# Designing a minibinder against UPF0125 protein DCE12_05220

The target is UPF0125 protein DCE12_05220 from Pseudomonadota, or possibly one domain of it.

Target sequence: MAQRRCTENASLLNVTVVYALPQELFQEALELCPGSRVRDALAQSGVLEAFPEIDVESVPLGIFSRRVELDTPLTEGDRVEIYRPLKLSPTDARRLRAERRRVSRPKA

Starting binder sequence: SNEEARLLALQALDNIEKVFASPKASPSRKERIIEANVILLNQLAMKNRGDPAVVAILEKLIARLKEAGDRPDFDALFTSVEQDFAALQ

Structure prediction before any mutation:
Amino acid sequence: MAQRRCTENASLLNVTVVYALPQELFQEALELCPGSRVRDALAQSGVLEAFPEIDVESVPLGIFSRRVELDTPLTEGDRVEIYRPLKLSPTDARRLRAERRRVSRPKA
Amino acid sequence: SNEEARLLALQALDNIEKVFASPKASPSRKERIIEANVILLNQLAMKNRGDPAVVAILEKLIARLKEAGDRPDFDALFTSVEQDFAALQ
Repeated sequence: MAQRRCTENASLLNVTVVYALPQELFQEALELCPGSRVRDALAQSGVLEAFPEIDVESVPLGIFSRRVELDTPLTEGDRVEIYRPLKLSPTDARRLRAERRRVSRPKA
Repeated sequence: SNEEARLLALQALDNIEKVFASPKASPSRKERIIEANVILLNQLAMKNRGDPAVVAILEKLIARLKEAGDRPDFDALFTSVEQDFAALQ
């Protein structure tokens, strides 16, 4: 439930917030007042408490793989995506290739 | 770069494969890890939107992961990614 009650005439919006990590997915389903914006979904989801390194004012955001802003109005069924930097160290790349060869060579 | 995109795509497959290999992974965890790595692959495609060939490879991988559901053929998926990126060279 949002911290404030909606107006009496409003149906709640069903929205999801996601933050994808390589080995886990943060996902929180929310009910928000009509007229709510992306900023409101982020604030209500708990994602900022769970991941305090996220700078809400600058972090790239999307809805269904389309870039959006904090002020973007939400609609029913929206899935707000928080993007993180994509990085792969040379050491991880070398290890990944070595492990992939071991795992991916099954007897036919 | 094509090499960076290739390695990140392979990493996404490796992330998923590791969870599927775990004897304790629940069906729910398997579903979530596919979804997480699909989100990461979409982010990679957006970063590479100036290179339609790379985007096409990534979208193909995403579609195949969604079709595979709870039974990905990891050997086929890894091979497909490797072959598709090799063809760009």

Every complex described here is a computer model, and every binding outcome is a prediction, not a measurement.

## Trial 1: N37Q

What happens when N37, in the binder's second helix, grows by one methylene group?

Predicted binding is greatly reduced, so the starting design remains the running best. N37 hydrogen-bonds to the backbone of target P22, whereas the Q37 variant cannot be placed reliably on the target. Glutamine keeps the amide, which suggests that side-chain length matters here.

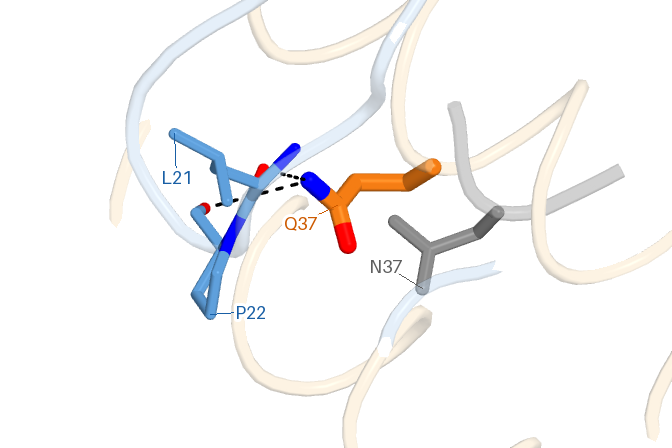
N37Q beside target L21 and P22, with the old side chain in gray, the new one in orange and target residues in blue. These views use one predicted model apiece and draw its polar contacts as dashes; the text counts only contacts that most of the models share.

## Trial 2: I33W/N37M

How does the second helix fare with tryptophan at 33 and methionine at 37?

The predicted effect is strongly negative, and the pair is dropped. Binder I33 rests against target Q23 and N37 bonds to the neighboring backbone, but the variant has no dependable docked arrangement. Added bulk or the missing amide could each be responsible.

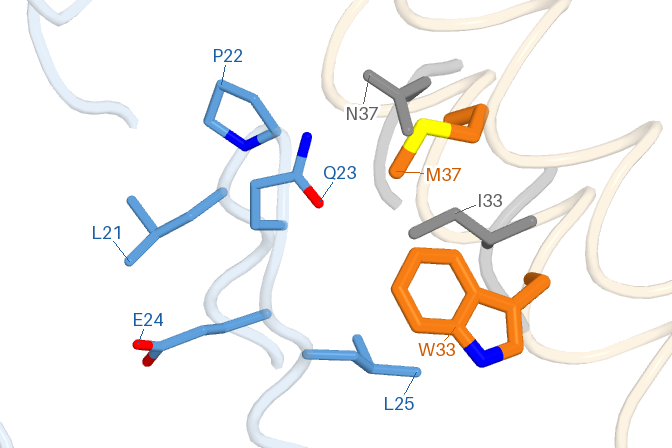
I33W/N37M with target L21, P22, Q23, E24 and L25.

## Trial 3: I33V

What does trimming binder I33 to valine do?

I33V outperforms the starting design in silico and becomes the running best. Valine keeps the contact with target Q23. Binder V19 now meets Q23 too, binder Q11 reaches target L96, and binder R29 forms a salt bridge with target E24. The smaller side chain may let the binder settle more comfortably against this loop.

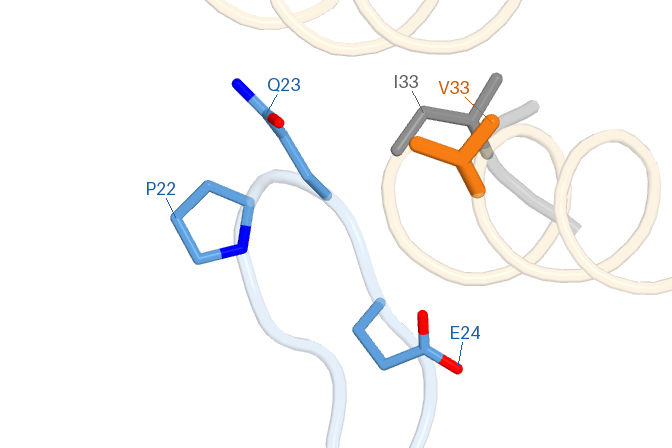
I33V near target P22, Q23 and E24.

## Trial 4: N15Y/E82R

What comes of a tyrosine in the first helix together with a charge reversal in the fourth?

This variant is expected to be a weaker binder and is set aside. Y15 extends N15's contact with target P22 to Q23. Where E82 only grazes target R100, R82 forms a salt bridge with target E99, touches R101 and hydrogen-bonds to the L96 backbone. However, binder Q11 and D14 lose target L96, and binder R29 loses E24. The new contacts may come at the expense of the existing fit.

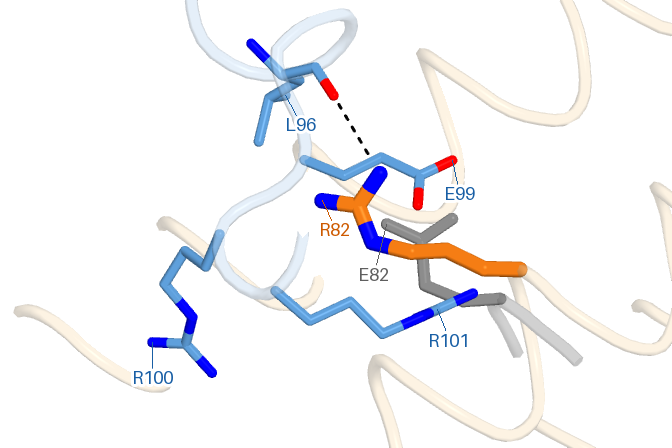
E82R among target L96, E99, R100 and R101.

## Trial 5: K18E

Does reversing the charge of K18 in the first helix make a difference?

Predicted binding is essentially unchanged, and K18 stays. The lysine lies near target R95, a like charge, while E18 merely brushes target Q23. Any relief from repulsion may be offset by the loss of the salt bridges from binder R29 and R32 to target E24.

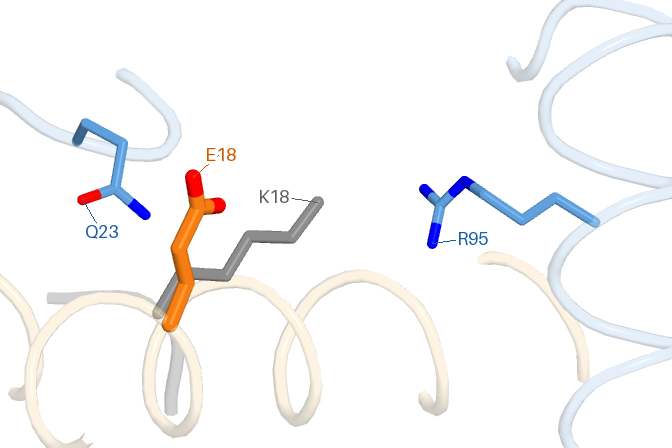
K18E with target Q23 and R95.

## Trial 6: E59K/D84E

How does the binder respond to E59K in its third helix and D84E in its fourth?

The pair is predicted to be highly damaging and is not kept. Neither position makes lasting contact with the target, before or after. Elsewhere, binder D14, V19 and R29 lose contacts while L7 and L8 gain some, but these changes do not explain so large a drop.

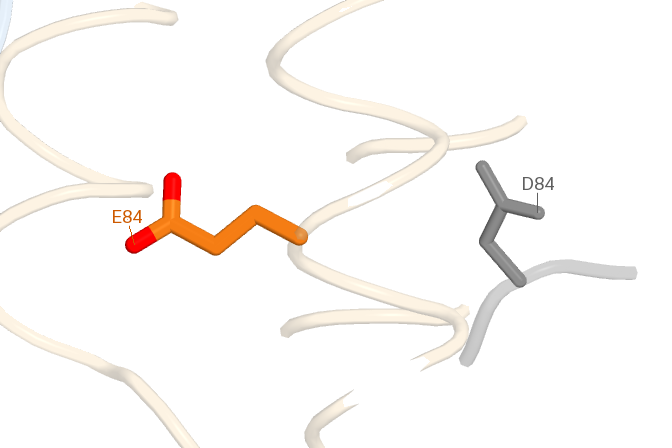
D84E with the old binder laid onto the new pose and no target residue close enough to be drawn.

## Trial 7: E35P

What is the effect of a proline at 35, within the second helix?

The predicted effect is negative, so E35 stays. The glutamate lies against target L25 and forms a salt bridge with target R79. Proline loses the bridge and hardly reaches L25, and binder I39 loses target Y83. Because proline lacks a backbone amide hydrogen, it may also distort the helix.

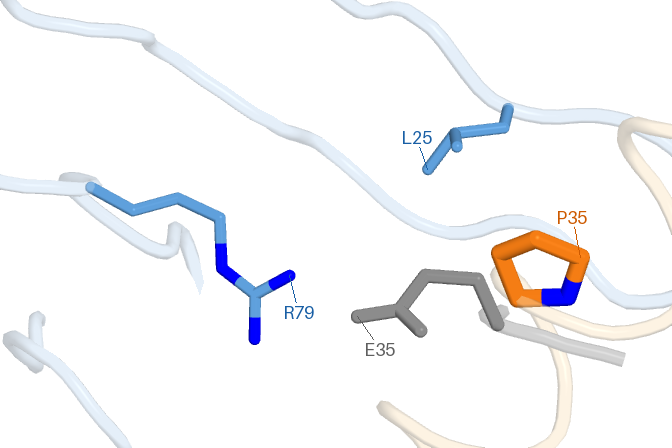
E35P beside target L25 and R79.

## Trial 8: R6E/L7Y

What follows when the first helix takes a glutamate at 6 and a tyrosine at 7?

The variant underperforms the running best in silico and is dropped. E6 replaces an unfavorable proximity to target R97 with a salt bridge to target R100, and Y7 keeps leucine's contacts with target L88 and R97. Binder D14, however, loses its bridge to target R95. The larger ring might shift the helix, though the two mutations cannot be separated.

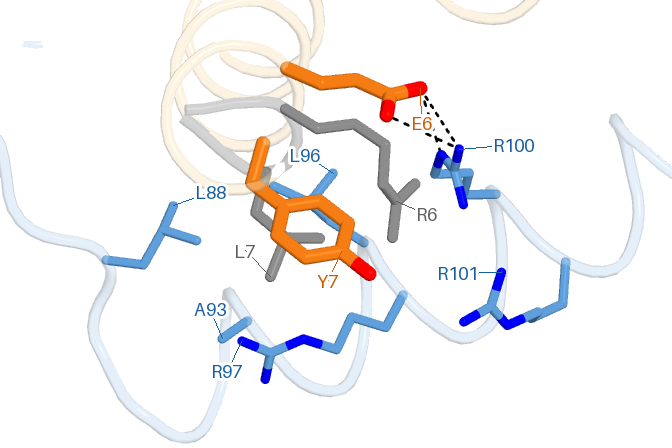
R6E/L7Y with target L88, L96, R97 and R100.

## Trial 9: N37Q

How does N37Q behave now that the binder carries V33?

Predicted binding again falls sharply, and N37 is retained. This time Q37 is placed, hydrogen-bonding to the backbone of target L21 as well as P22, while binder Q11 loses target L96. The longer side chain may satisfy its amide only by displacing the binder.

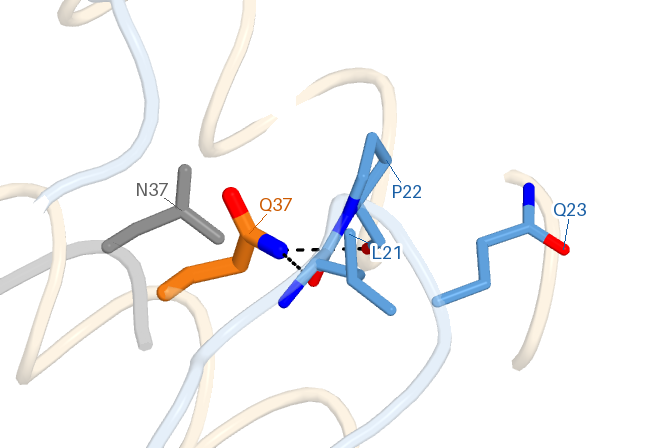
N37Q next to target L21, P22 and Q23.

## Trial 10: L44E

What happens when L44, late in the second helix, becomes acidic?

L44E is expected to be a much weaker binder and is rejected. Leucine sits against target L86, whereas glutamate finds no consistent partner. Binder E3 and L7 also lose target R97, and binder D14 loses its bridge to R95. A charged group is probably a poor substitute in this leucine-to-leucine contact.

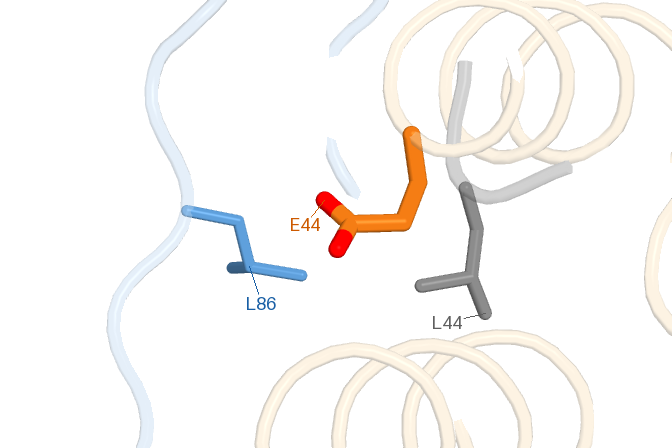
L44E and target L86.

## Trial 11: R32F/L44I

How does the second helix fare with phenylalanine at 32 and isoleucine at 44?

The predicted effect is strongly negative, leaving the running best as it is. F32 keeps arginine's contact with target L25 but loses its salt bridge to E24, as does binder R29. I44 still meets target L86. The aromatic ring or isoleucine's branching near the backbone may fit poorly, but neither is tested alone.

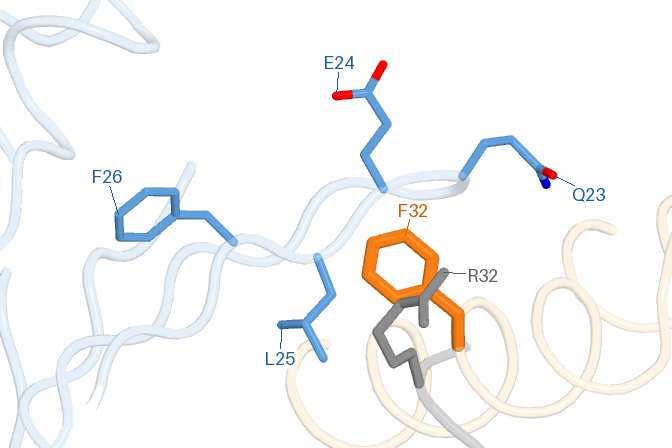
R32F with target Q23, E24, L25 and F26.

## Trial 12: I39W

What does a tryptophan do in place of I39, midway along the second helix?

It is predicted to be very damaging, and I39 stays. Isoleucine contacts target A20 and Y83. Tryptophan keeps A20 and spreads to target L25, R79 and E81, but loses Y83, while binder D14 and V19 lose contacts farther away. The large ring probably disturbs how the helix lies on the target's strands.

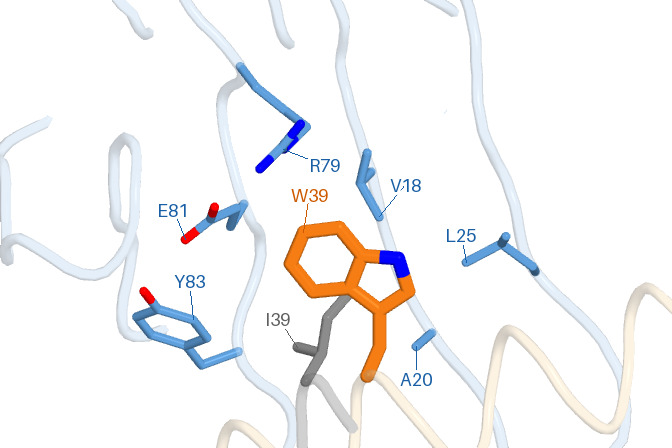
I39W among target A20, L25, R79, E81 and Y83.

## Trial 13: R32I

What if binder R32 alone changes, this time to isoleucine?

Predicted binding is improved, and R32I joins I33V in the running best. The salt bridge to target E24 disappears, and I32 only skims target L25. The bridges from binder R29 and E35 go too. Meanwhile, binder L8 gains target L86 and K87, and the backbone of binder N15 hydrogen-bonds to target Q23. The benefit may come from a resettled first helix, and the lost bridges appear dispensable.

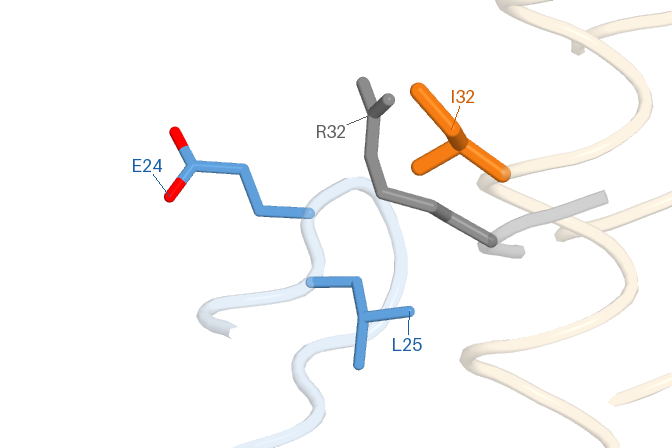
R32I beside target E24 and L25.

## Trial 14: L7I/T79L

What results from isoleucine at 7 in the first helix and leucine at 79 in the fourth?

The pair underperforms badly in silico and is discarded. L7 touches target L88 and R97, but I7 reaches only L88. Binder position 79 has no persistent target contact with either residue. Lost reach at 7 is a plausible cause, although T79L may contribute.

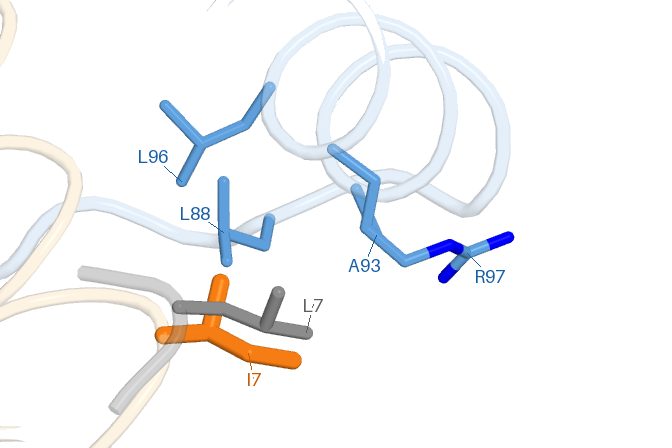
L7I near target L88, A93, L96 and R97.

## Trial 15: K47E

How does a charge reversal at K47, toward the end of the second helix, turn out?

Predicted binding is greatly reduced, so this variant is not kept. K47 has no regular target partner, and E47 only brushes target R67. The binder shifts position, and its N15 loses target P22 and Q23. New hydrogen bonds from binder Q11 to target D92 and from binder Q43 to the R84 backbone apparently do not compensate.

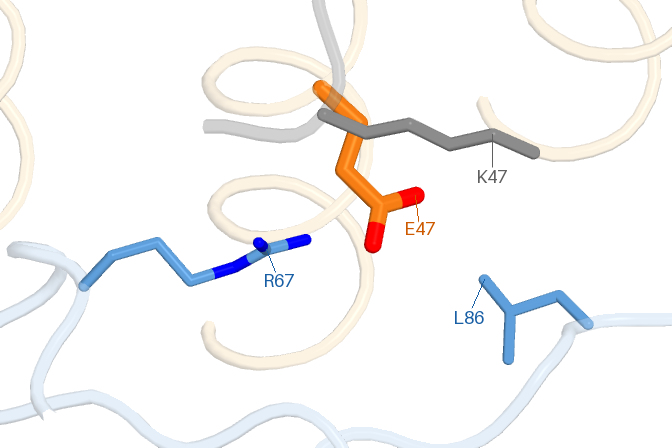
K47E with target R67 and L86.

## Trial 16: I39V

What does shortening binder I39 to valine do?

I39V is expected to be a weaker binder and is dropped. Valine still touches target A20, and binder Q43 gains a hydrogen bond to the target R84 backbone, so the contacts do not explain the decline. Taken with I39W, the result suggests that isoleucine is about the size this site accommodates best.

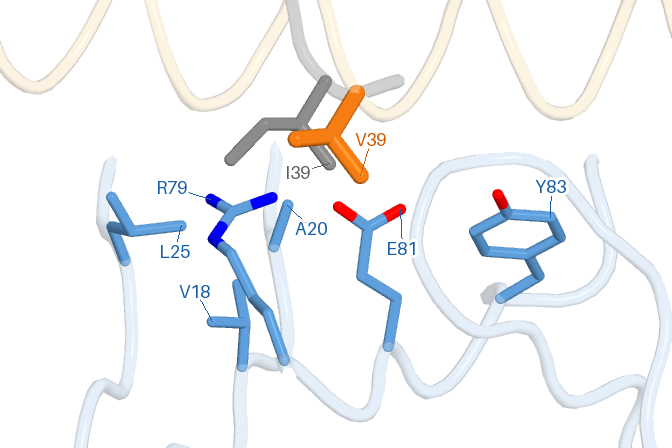
I39V facing target V18, A20, L25 and Y83.

## Trial 17: L7V

How does valine compare with leucine at binder position 7?

The predicted effect is strongly negative, and L7 stays. Leucine spans target L88 and R97, whereas the valine variant yields no trustworthy placement. This mutation stands alone, so it shows that position 7 is sensitive. Valine's shorter reach or lower helix propensity could be why.

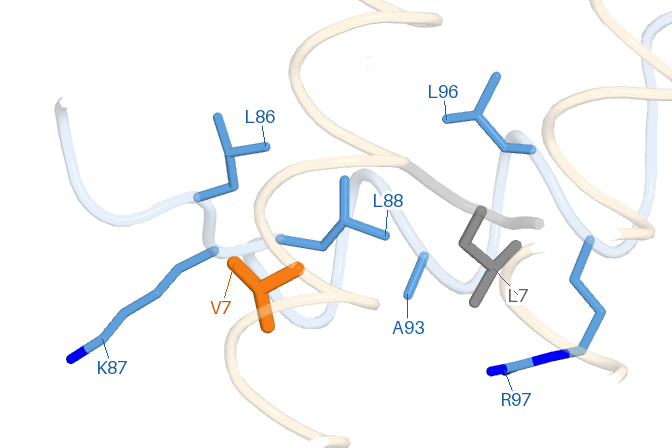
L7V laid onto the earlier design's pose, near target L88, L96 and R97.

## Trial 18: L40I/K47E

What happens when K47E is combined with L40I in the same helix?

The pair is predicted to be advantageous and becomes the running best. L40 presses against target A20, L21 and P22, while I40 touches these and L86 only lightly. E47, unlike the lysine, lies against target L86. Binder Q43 gains L86 and a hydrogen bond to the target R84 backbone, and binder I39 gains target V18.

Since K47E alone is predicted to be highly damaging, its effect depends on position 40. Isoleucine may let the helix sit closer to L86, but L40I is never tested by itself.

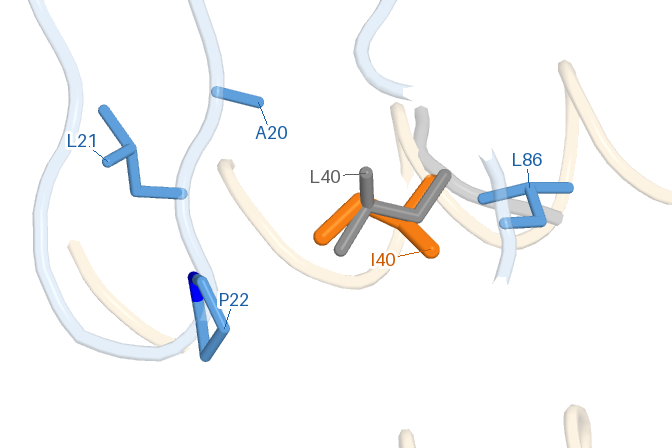
L40I with target A20, L21, P22 and L86.

## Trial 19: R6W

What does replacing R6 in the first helix with tryptophan do?

R6W is predicted to be tolerated but brings no clear gain, so R6 stays. Arginine lies near the like-charged target R100, and tryptophan just grazes target R97. Binder A36 gains target L25. Neither side chain at 6 seems to contribute much.

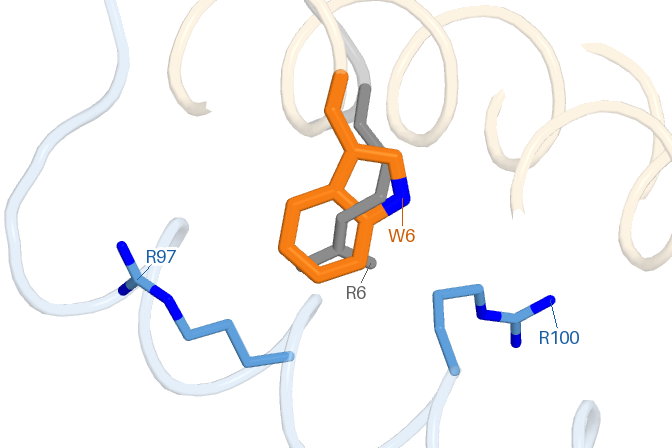
R6W near target R97 and R100.

## The final design

The best design overall comes from trial 18 and carries R32I/I33V/L40I/K47E. It is expected to be a much stronger binder than the starting design, and its interface is modeled with confidence.

Final binder sequence: SNEEARLLALQALDNIEKVFASPKASPSRKEIVIEANVIILNQLAMENRGDPAVVAILEKLIARLKEAGDRPDFDALFTSVEQDFAALQ

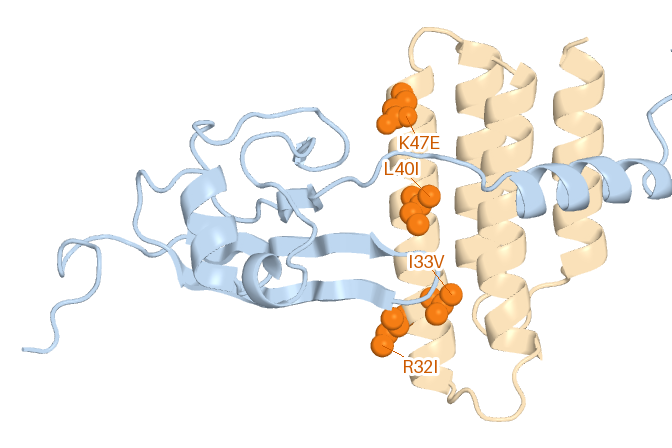
The final complex, with the target in pale blue, the binder in pale orange and side chains that differ from the start as orange spheres.

## What this target wants from a binder

The predictions favor aliphatic side chains against the target's exposed leucines. Binder L7, L8 and Q11 cover the stretch around target L86, L88 and L96, and binder L44 adds to the contact with L86. Leucine is preferred to valine at 7 and to glutamate at 44.

Along the target's strands and the P22–Q23 loop, the predictions favor carefully sized residues: isoleucine at binder 32, valine at 33, isoleucine at 39, and asparagine at 37 to bond with the target P22 backbone. Binder Q43 makes a similar bond to target R84. Glutamate at 47 is favored only together with isoleucine at 40.

Charge is a less reliable guide. Removing like-charge neighbors by mutating binder 6 or 18 brings no predicted gain, and the bridges to target E24 and R79 can be given up. The models argue against lengthening N37, enlarging or shortening I39, putting proline at 35, and assuming that mutations away from the interface are harmless. Extra contacts at one position are no guarantee of better predicted binding, because the rest of the fit can suffer.